The target is an AMP-binding enzyme from Pseudomonadota, possibly a single domain of it.

Target sequence: MFISGGENVYPAEIEAVVAGIAGVKEAATVGVADERWGEVGHLFWVAHPGASVACRHSGSSSRNLARYKTPKHFSRIDALPRNGAGKVLKIFLREMAATETVSE

Starting minibinder sequence: QSKKEEFEKTLKKYYPDYNPNDEENKDIREVVELVKEIFDEFPGDEELEEKLLELFKVFAESKQLSDAKILLTILRRIRRRYRRRNQ

Modelled complex:
């Protein structure tokens, strides 16, 4: 859970919506700092082999989620980082998100 | 560099037979070499040293070599950020 614009946002709700998008194999969401909203969602997604559809279709995400729940950042990756028990290593995803915003 | 000593201890704990010349170790070698390079390039930065150690511990404890690519990407971006601060 993270808080965006004073509202609770649950990564599992976002991930469930995105998992229904054609071409998306799996997804994970982390909260990242944002000057306007406090925190916003950064979604990392993995495509099915051979899929060409990108998860950057914001229209699809907005239709199934309230605007404050919709991730502001999307990144495609080859695989979600996991430990031996199969749990997603969100610390690696948070570091990926933090270092992507350093381009300025 | 007390975190560098702890990193070396962690390496020996999880990879006691680590041999950088072994083909099976090339992904681990790339991670280990980059971590050491960053420690050596930015000595005395306690916040950075704690981050390096934490990331390596999570990677080593996961025992998932497939995570090496993501960790290498993270480490390269961290190094670039710190180089810009010091130049």
């Amino acid at each position: 859970m993270f808080i965006s614009g004073g509202e609770n946002v649950y990564p599992a709700e976002i991930e469930a919506v995105v998992a229904g998008i054609a071409g998306v194999k799996e997804a994970a969401t982390v909260g990242v700092a944002d000057e306007r909203w406090g925190e916003v969602g950064h979604l990392f997604w993995v495509a099915h082999p051979g899929a060409s559809v990108a998860c950057r279709h914001s229209g699809s995400s907005s239709r199934n989620l309230a605007r404050y729940k919709t991730p502001k950042h999307f990144s495609r990756i080859d695989a979600l980082p996991r430990n031996g028990a199969g749990k997603v290593l969100k610390i690696f995803l948070r570091e990926m998100a933090a270092t992507e915003t350093v381009s300025e | 560099q007390s975190k560098k000593e702890e990193f070396e201890k962690t390496l020996k704990k999880y990879y006691p037979d680590y041999n950088p010349n072994d083909e099976e170790n090339k992904d681990i070698r790339e991670v280990v070499e980059l971590v050491k390079e960053i420690f050596d390039e930015f000595p005395g930065d306690e916040e950075l040293e704690e981050k390096l150690l934490e990331l390596f511990k999570v990677f080593a404890e996961s025992k998932q070599l497939s995570d090496a690519k993501i960790l290498l990407t993270i480490l390269r971006r961290i190094r670039r950020r710190y180089r810009r601060r010091n130049q």

All structures, and all verdicts on whether binding rose, fell or held, were computed rather than measured.

The first variant carried the binder mutations Phe59→Ile, Arg81→Leu and Arg84→Met. Phe59 had grazed target Phe92, Arg81 had rested on target Val102, and Arg84 had no steady partner. Owing to these mutations, the complex was predicted to weaken greatly. No reliable pose emerged to explain why, and the starting design remained the incumbent, the best so far.

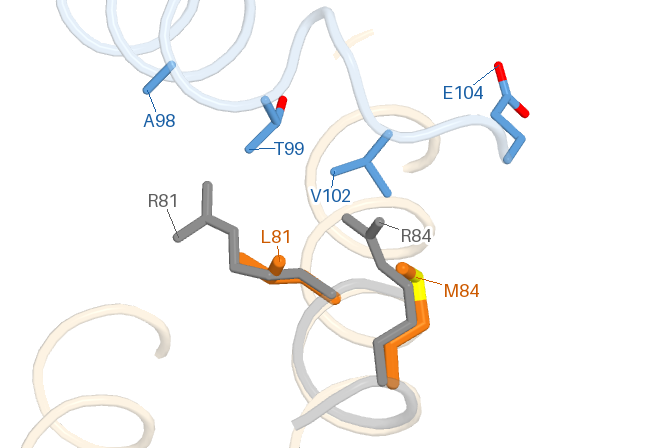
Arg81→Leu and Arg84→Met near target Val102 and Glu104, with old side chains gray, new ones orange and target residues blue. Here and below, any dashes link polar atoms that lie close in one sampled model; the text goes by what most predictions agree on, which may be fewer bonds.

Ile70→Phe, Thr73→Tyr and Arg84→Glu followed. Ile70 had lain against target Pro81, Phe92 and Met96, and Thr73 against the same methionine. The computed verdict was much weaker binding than the incumbent's. Placement became uncertain, perhaps because the aromatic rings crowded this hydrophobic patch.

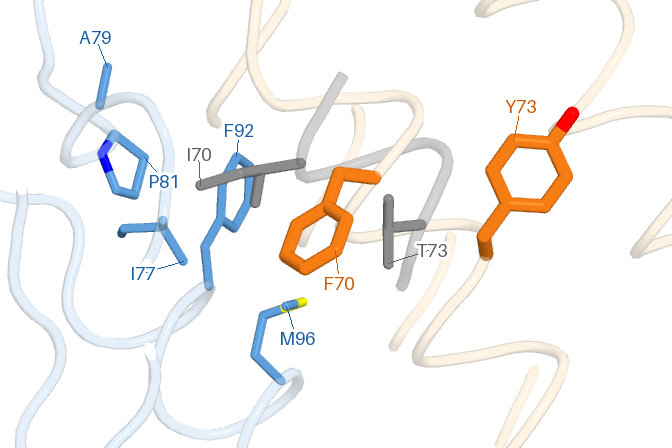
Ile70→Phe and Thr73→Tyr, overlaid on the earlier pose, with target Pro81, Phe92 and Met96.

Leu55→Ala, Asp67→Glu and Arg77→Lys altered both contacting helices. Leu55 had covered target Ile91, Phe92 and Glu95, while Asp67 had touched target Pro81 and hydrogen-bonded to the Arg82 backbone. Arg77 had contacted target Thr99, hydrogen-bonded to the Met96 backbone and formed a salt bridge with Glu100. Engineered into the incumbent, the mutations sharply loosened predicted binding. No dependable complex resulted; alanine may have left a hydrophobic gap.

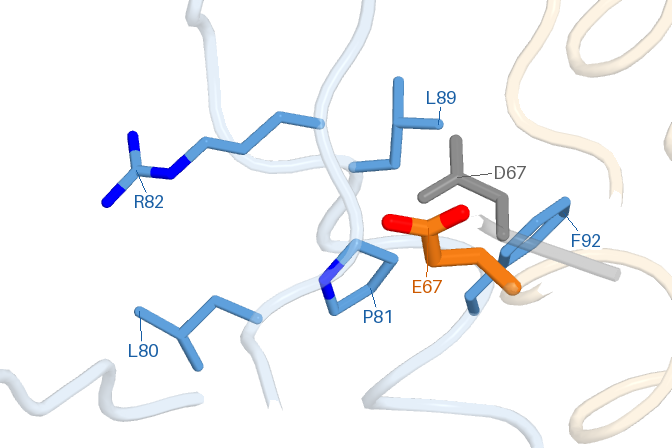
Asp67→Glu, overlaid on the earlier pose, with target Pro81 and Arg82.

Phe59→Tyr, Asp67→Gln and Ile70→Trp enlarged residues facing target Pro81 and Phe92. The variant showed greatly reduced binding in the prediction. Its pose was unresolved, though excess bulk was a plausible cause.

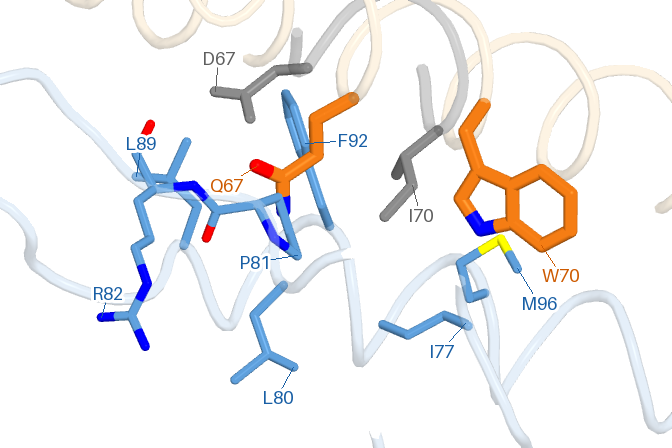
Ile70→Trp and Asp67→Gln, overlaid on the earlier pose, with target Pro81, Arg82 and Phe92.

Next came Lys51→Leu, Ile74→Val and Arg77→Pro. Lys51 had formed a salt bridge with target Glu95, Ile74 had nestled among target Phe92, Glu95 and Met96, and Arg77 had paired with target Glu100. With these mutations, the modelled complex weakened severely. No orientation was convincing. Leucine cannot form a salt bridge, valine fills less space and proline disrupts helices, so any could have contributed.

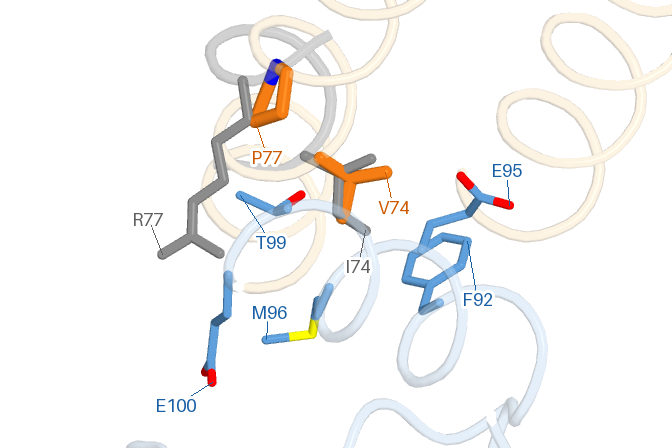
Ile74→Val and Arg77→Pro with target Phe92, Met96 and Glu100.

Leu55→Ile, Leu71→Tyr and Ile74→Glu replaced residues that had all touched target Phe92. Binding was computed to fall far below the incumbent's. No firm pose was found; burying a carboxylate beside target Phe92 and Glu95 would probably be costly.

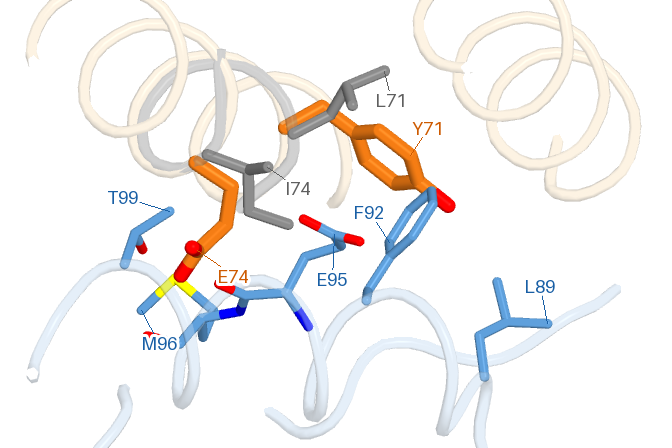
Ile74→Glu and Leu71→Tyr, overlaid on the earlier pose, with target Phe92 and Glu95.

Leu71→Met and Arg77→Leu changed the contacts with target Phe92 and Glu100, respectively. Introduced into the incumbent, they loosened predicted binding drastically. The binder could not be placed reliably, and neither mutation could be blamed individually.

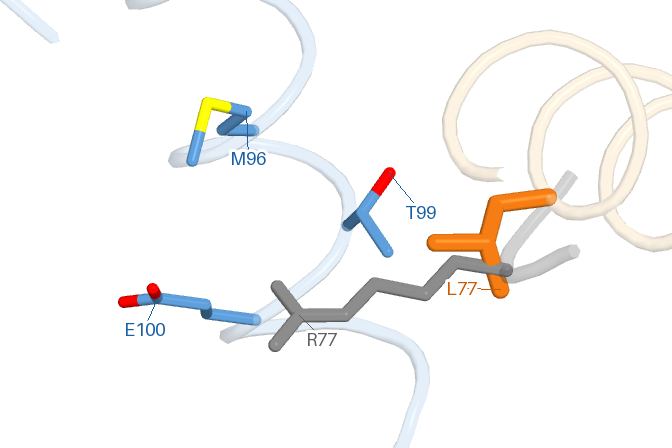
Arg77→Leu with target Met96, Thr99 and Glu100.

Lys51→Glu reversed the charge facing target Glu95, and Ile70→Leu reshaped the residue over target Pro81, Phe92 and Met96. This variant showed much poorer modelled binding. Its pose was uncertain, but repulsion between the glutamates was a reasonable explanation.

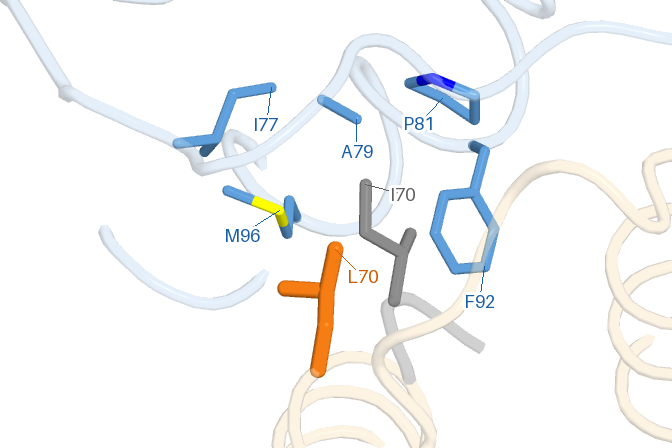
Ile70→Leu with target Pro81, Phe92 and Met96.

Phe59→Leu removed a ring bordering target Phe92, while Arg77→Tyr put one where arginine had met target Glu100. As a result, the complex was predicted to weaken greatly. No trustworthy structure was available to show the cause.

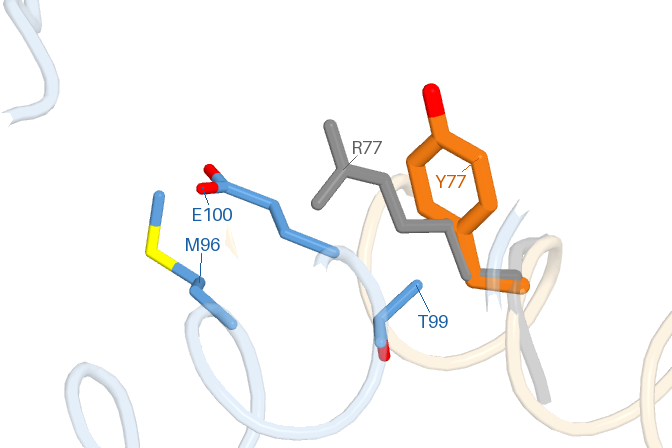
Arg77→Tyr with target Met96, Thr99 and Glu100.

Phe59→Asn, Asp67→Pro and Arg81→Lys altered residues that had met target Phe92, the Pro81–Arg82 loop and Val102, respectively. Predicted binding was about unchanged, and the incumbent was retained. Asn59 still brushed target Phe92, and Lys81 kept target Val102, now also touched by binder Arg80. Pro67 gave up the hydrogen bond but settled against target Leu89 and Phe92, while binder Thr73 lost target Met96. New packing may have offset the losses, and proline is often tolerated near the start of a helix, as here.

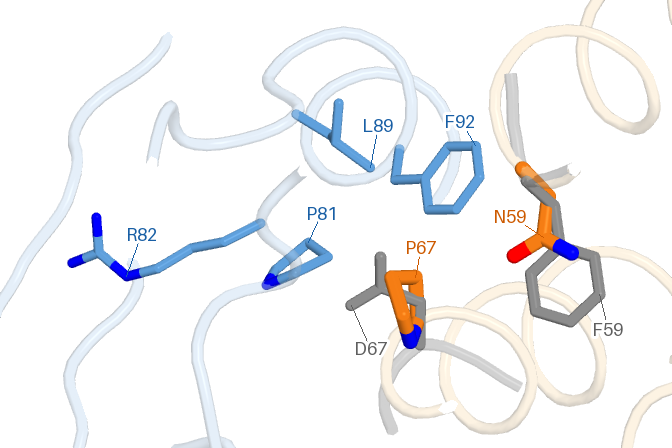
Asp67→Pro and Phe59→Asn with target Pro81, Leu89 and Phe92.

Leu71→Gln made a contact with target Phe92 polar, and Arg77→Glu reversed the charge opposite target Glu100. In the incumbent, these mutations sharply loosened computed binding. No credible pose remained; poorer hydrophobic packing and charge repulsion were both possible causes.

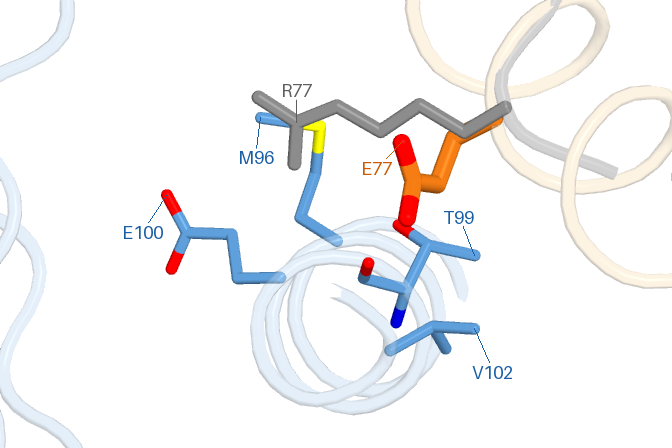
Arg77→Glu, overlaid on the earlier pose, with target Thr99 and Glu100.

Leu55→Ile, Arg77→Met and Ile78→Val were then combined. Leu55 had covered target Ile91 and Phe92, Arg77 had reached target Glu100, and Ile78 had only skimmed target Glu95 and Thr99. The variant showed greatly reduced predicted binding. Its placement was unreliable, although isoleucine's branching near the backbone might have fitted position 55 poorly.

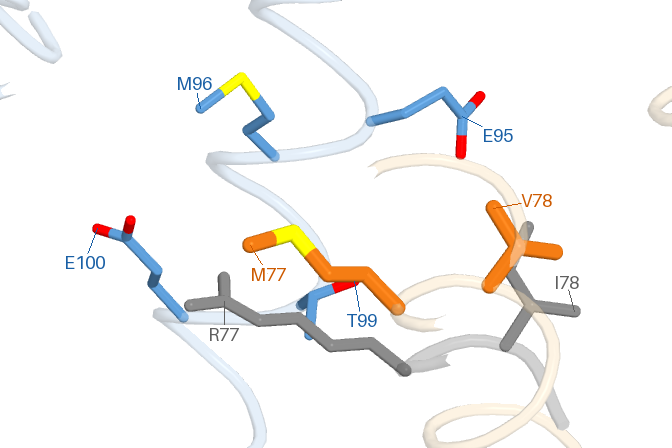
Arg77→Met and Ile78→Val with target Glu95, Thr99 and Glu100.

Arg77→Met and Arg81→Leu removed the positive charges facing target Glu100 and Val102. Owing to the pair, the modelled complex weakened severely. Without a secure pose, it could only be suggested that this edge of the interface preferred polar side chains.

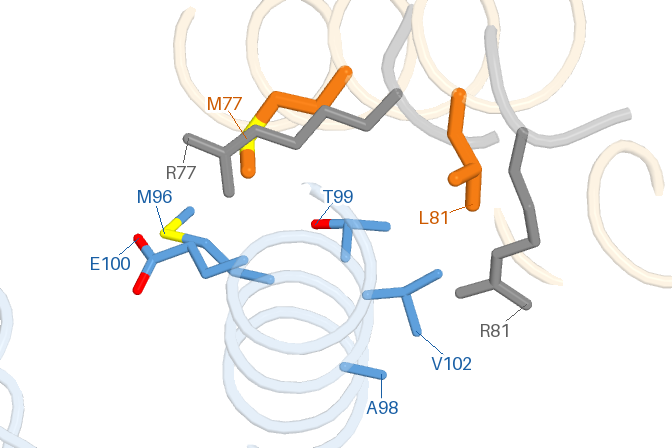
Arg77→Met and Arg81→Leu with target Glu100 and Val102.

Asp67→Ala and Arg77→Asn shortened the residues that had hydrogen-bonded to the backbone of target Arg82 and Met96. The computed verdict was roughly unchanged binding, so the incumbent stayed. Ala67 only grazed target Phe92, Asn77 retained just target Thr99, and binder Thr73 lost target Met96. Both hydrogen bonds and the salt bridge to target Glu100 thus appeared dispensable, so their loss alone could not explain the earlier setbacks.

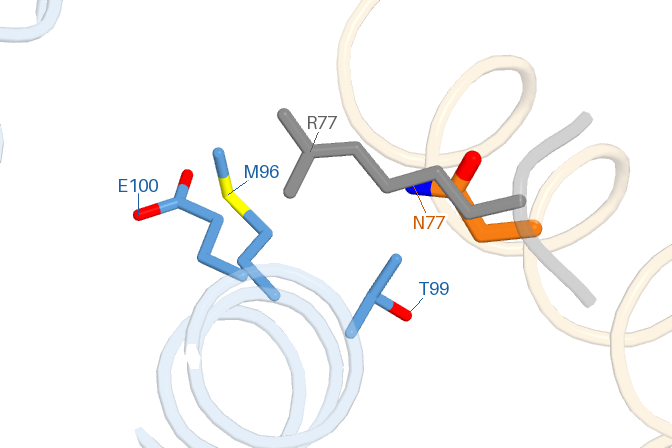
Arg77→Asn with target Met96, Thr99 and Glu100.

Asp67→Asn, Ile70→Met and Ile78→Leu came next. Asp67 had held the target's Pro81–Arg82 loop, Ile70 had covered target Pro81, Phe92 and Met96, and Ile78 had lightly touched target Glu95 and Thr99. Engineered into the incumbent, the mutations tightened predicted binding, and all were carried forward. Asn67 preserved the loop contacts, including the hydrogen bond, and Leu78 rested more firmly on target Thr99. Met70 kept isoleucine's partners and also reached target Ile77 and Leu93. Its long, flexible chain probably suited this patch, though its contribution was not isolated.

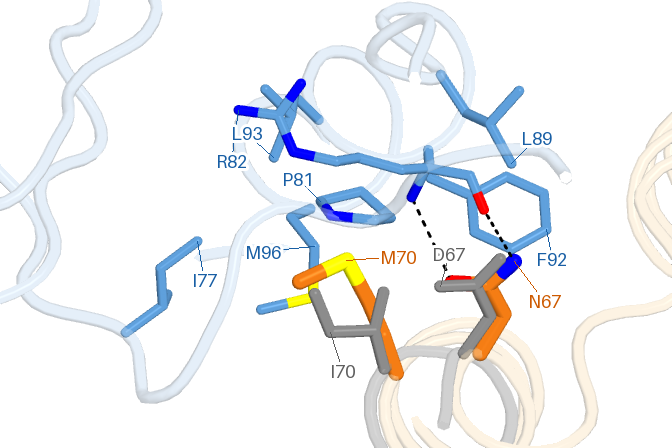
Ile70→Met and Asp67→Asn with target Ile77, Pro81, Arg82, Phe92, Leu93 and Met96.

The new incumbent received Gln64→Ser, Ile74→Lys and Arg77→Leu. Gln64 had lain against target Asn83 and Gly84, Ile74 against target Phe92, Glu95 and Met96, and Arg77 against target Thr99, with a hydrogen bond to the Met96 backbone. The variant showed far weaker modelled binding. No reliable pose survived; like glutamate earlier, lysine at position 74 probably brought charge into hydrophobic packing.

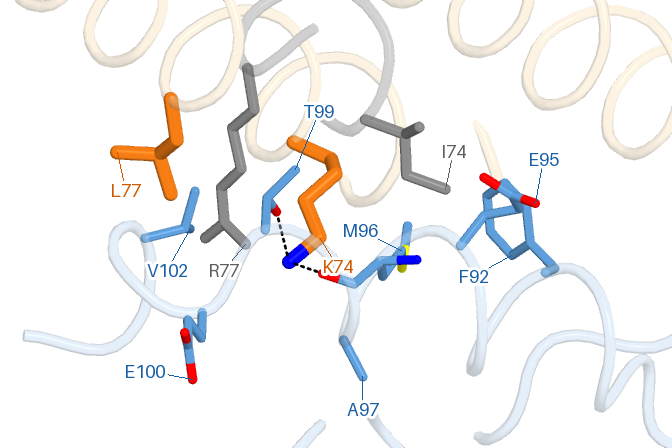
Ile74→Lys and Arg77→Leu with target Phe92, Met96 and Thr99.

Ser2→Ile, Asp22→Glu and Lys57→Leu changed residues with no steady target contact. With them, the complex was predicted to hold about as before, and they were not kept. The replacements likewise made no lasting contact, which probably explained their lack of effect.

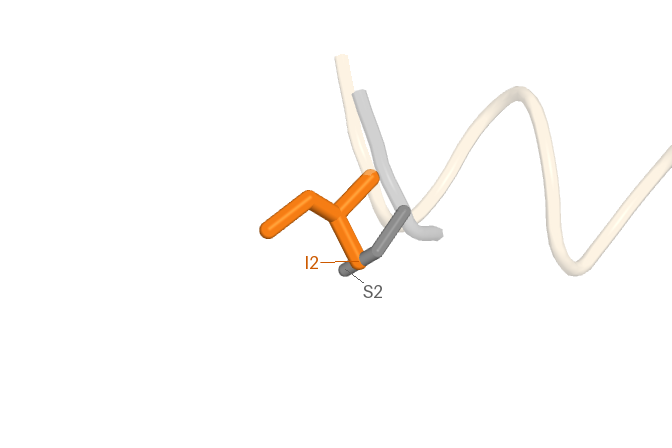
Ser2→Ile, with no target residue close enough to be drawn.

Ile38→Met altered a residue away from the interface, and Arg81→Lys one that in the incumbent only brushed target Ala98. Predicted binding improved, and both were kept. Lys81 lay against target Val102, while Met38 remained out of contact. The lysine packing may have helped, but it had also appeared in a neutral variant, and an indirect effect of Met38 could not be excluded.

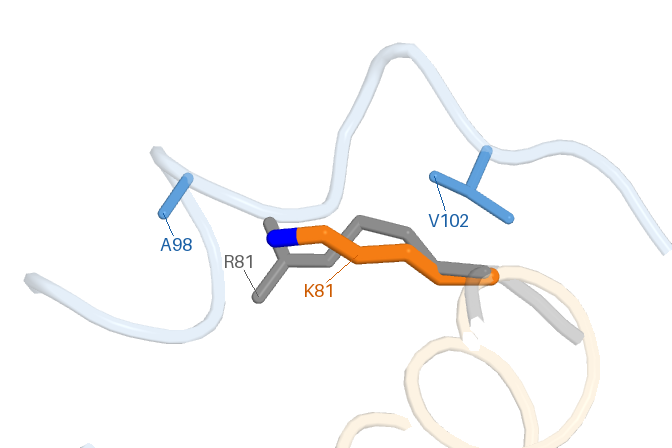
Arg81→Lys with target Ala98 and Val102.

This last variant was the best overall, with a confidently modelled interface and far better predicted binding than the starting design. It carried Ile38→Met, Asp67→Asn, Ile70→Met, Ile78→Leu and Arg81→Lys.

Final sequence: QSKKEEFEKTLKKYYPDYNPNDEENKDIREVVELVKEMFDEFPGDEELEEKLLELFKVFAESKQLSNAKMLLTILRRLRRKYRRRNQ

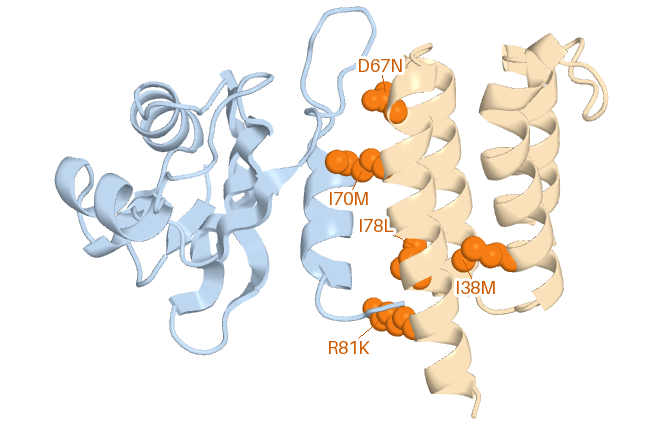
The final complex, with the target pale blue, the binder pale orange and side chains that differ from the start as orange spheres.

The predictions favored a hydrophobic center built around target Phe92 and its neighbors Ile91 and Met96. Binder Leu55, Val58, Leu71 and Ile74 supplied aliphatic packing there, and flexible Met70 extended it to target Ile77 and Leu93. At the target's loop, binder Ser62 and Asn67 hydrogen-bonded to the backbone of Gly84 and Arg82, respectively, with binder Gln64 alongside. Around the rim, binder Lys51 and Lys69 formed salt bridges with target Glu95 and Asp78, while binder Leu78 and Lys81 rested on target Thr99 and Val102. Binder position 77 accepted arginine or asparagine, though not the variant containing lysine, and needed no salt bridge.

The predictions disfavored variants with aromatic rings at binder position 70, charge at 74, glutamate or glutamine at 67, hydrophobic residues at 77, leucine at 81, or any tested replacement of Lys51, Leu55 or Leu71. Because mutations always came in combination, these preferences remained inferences.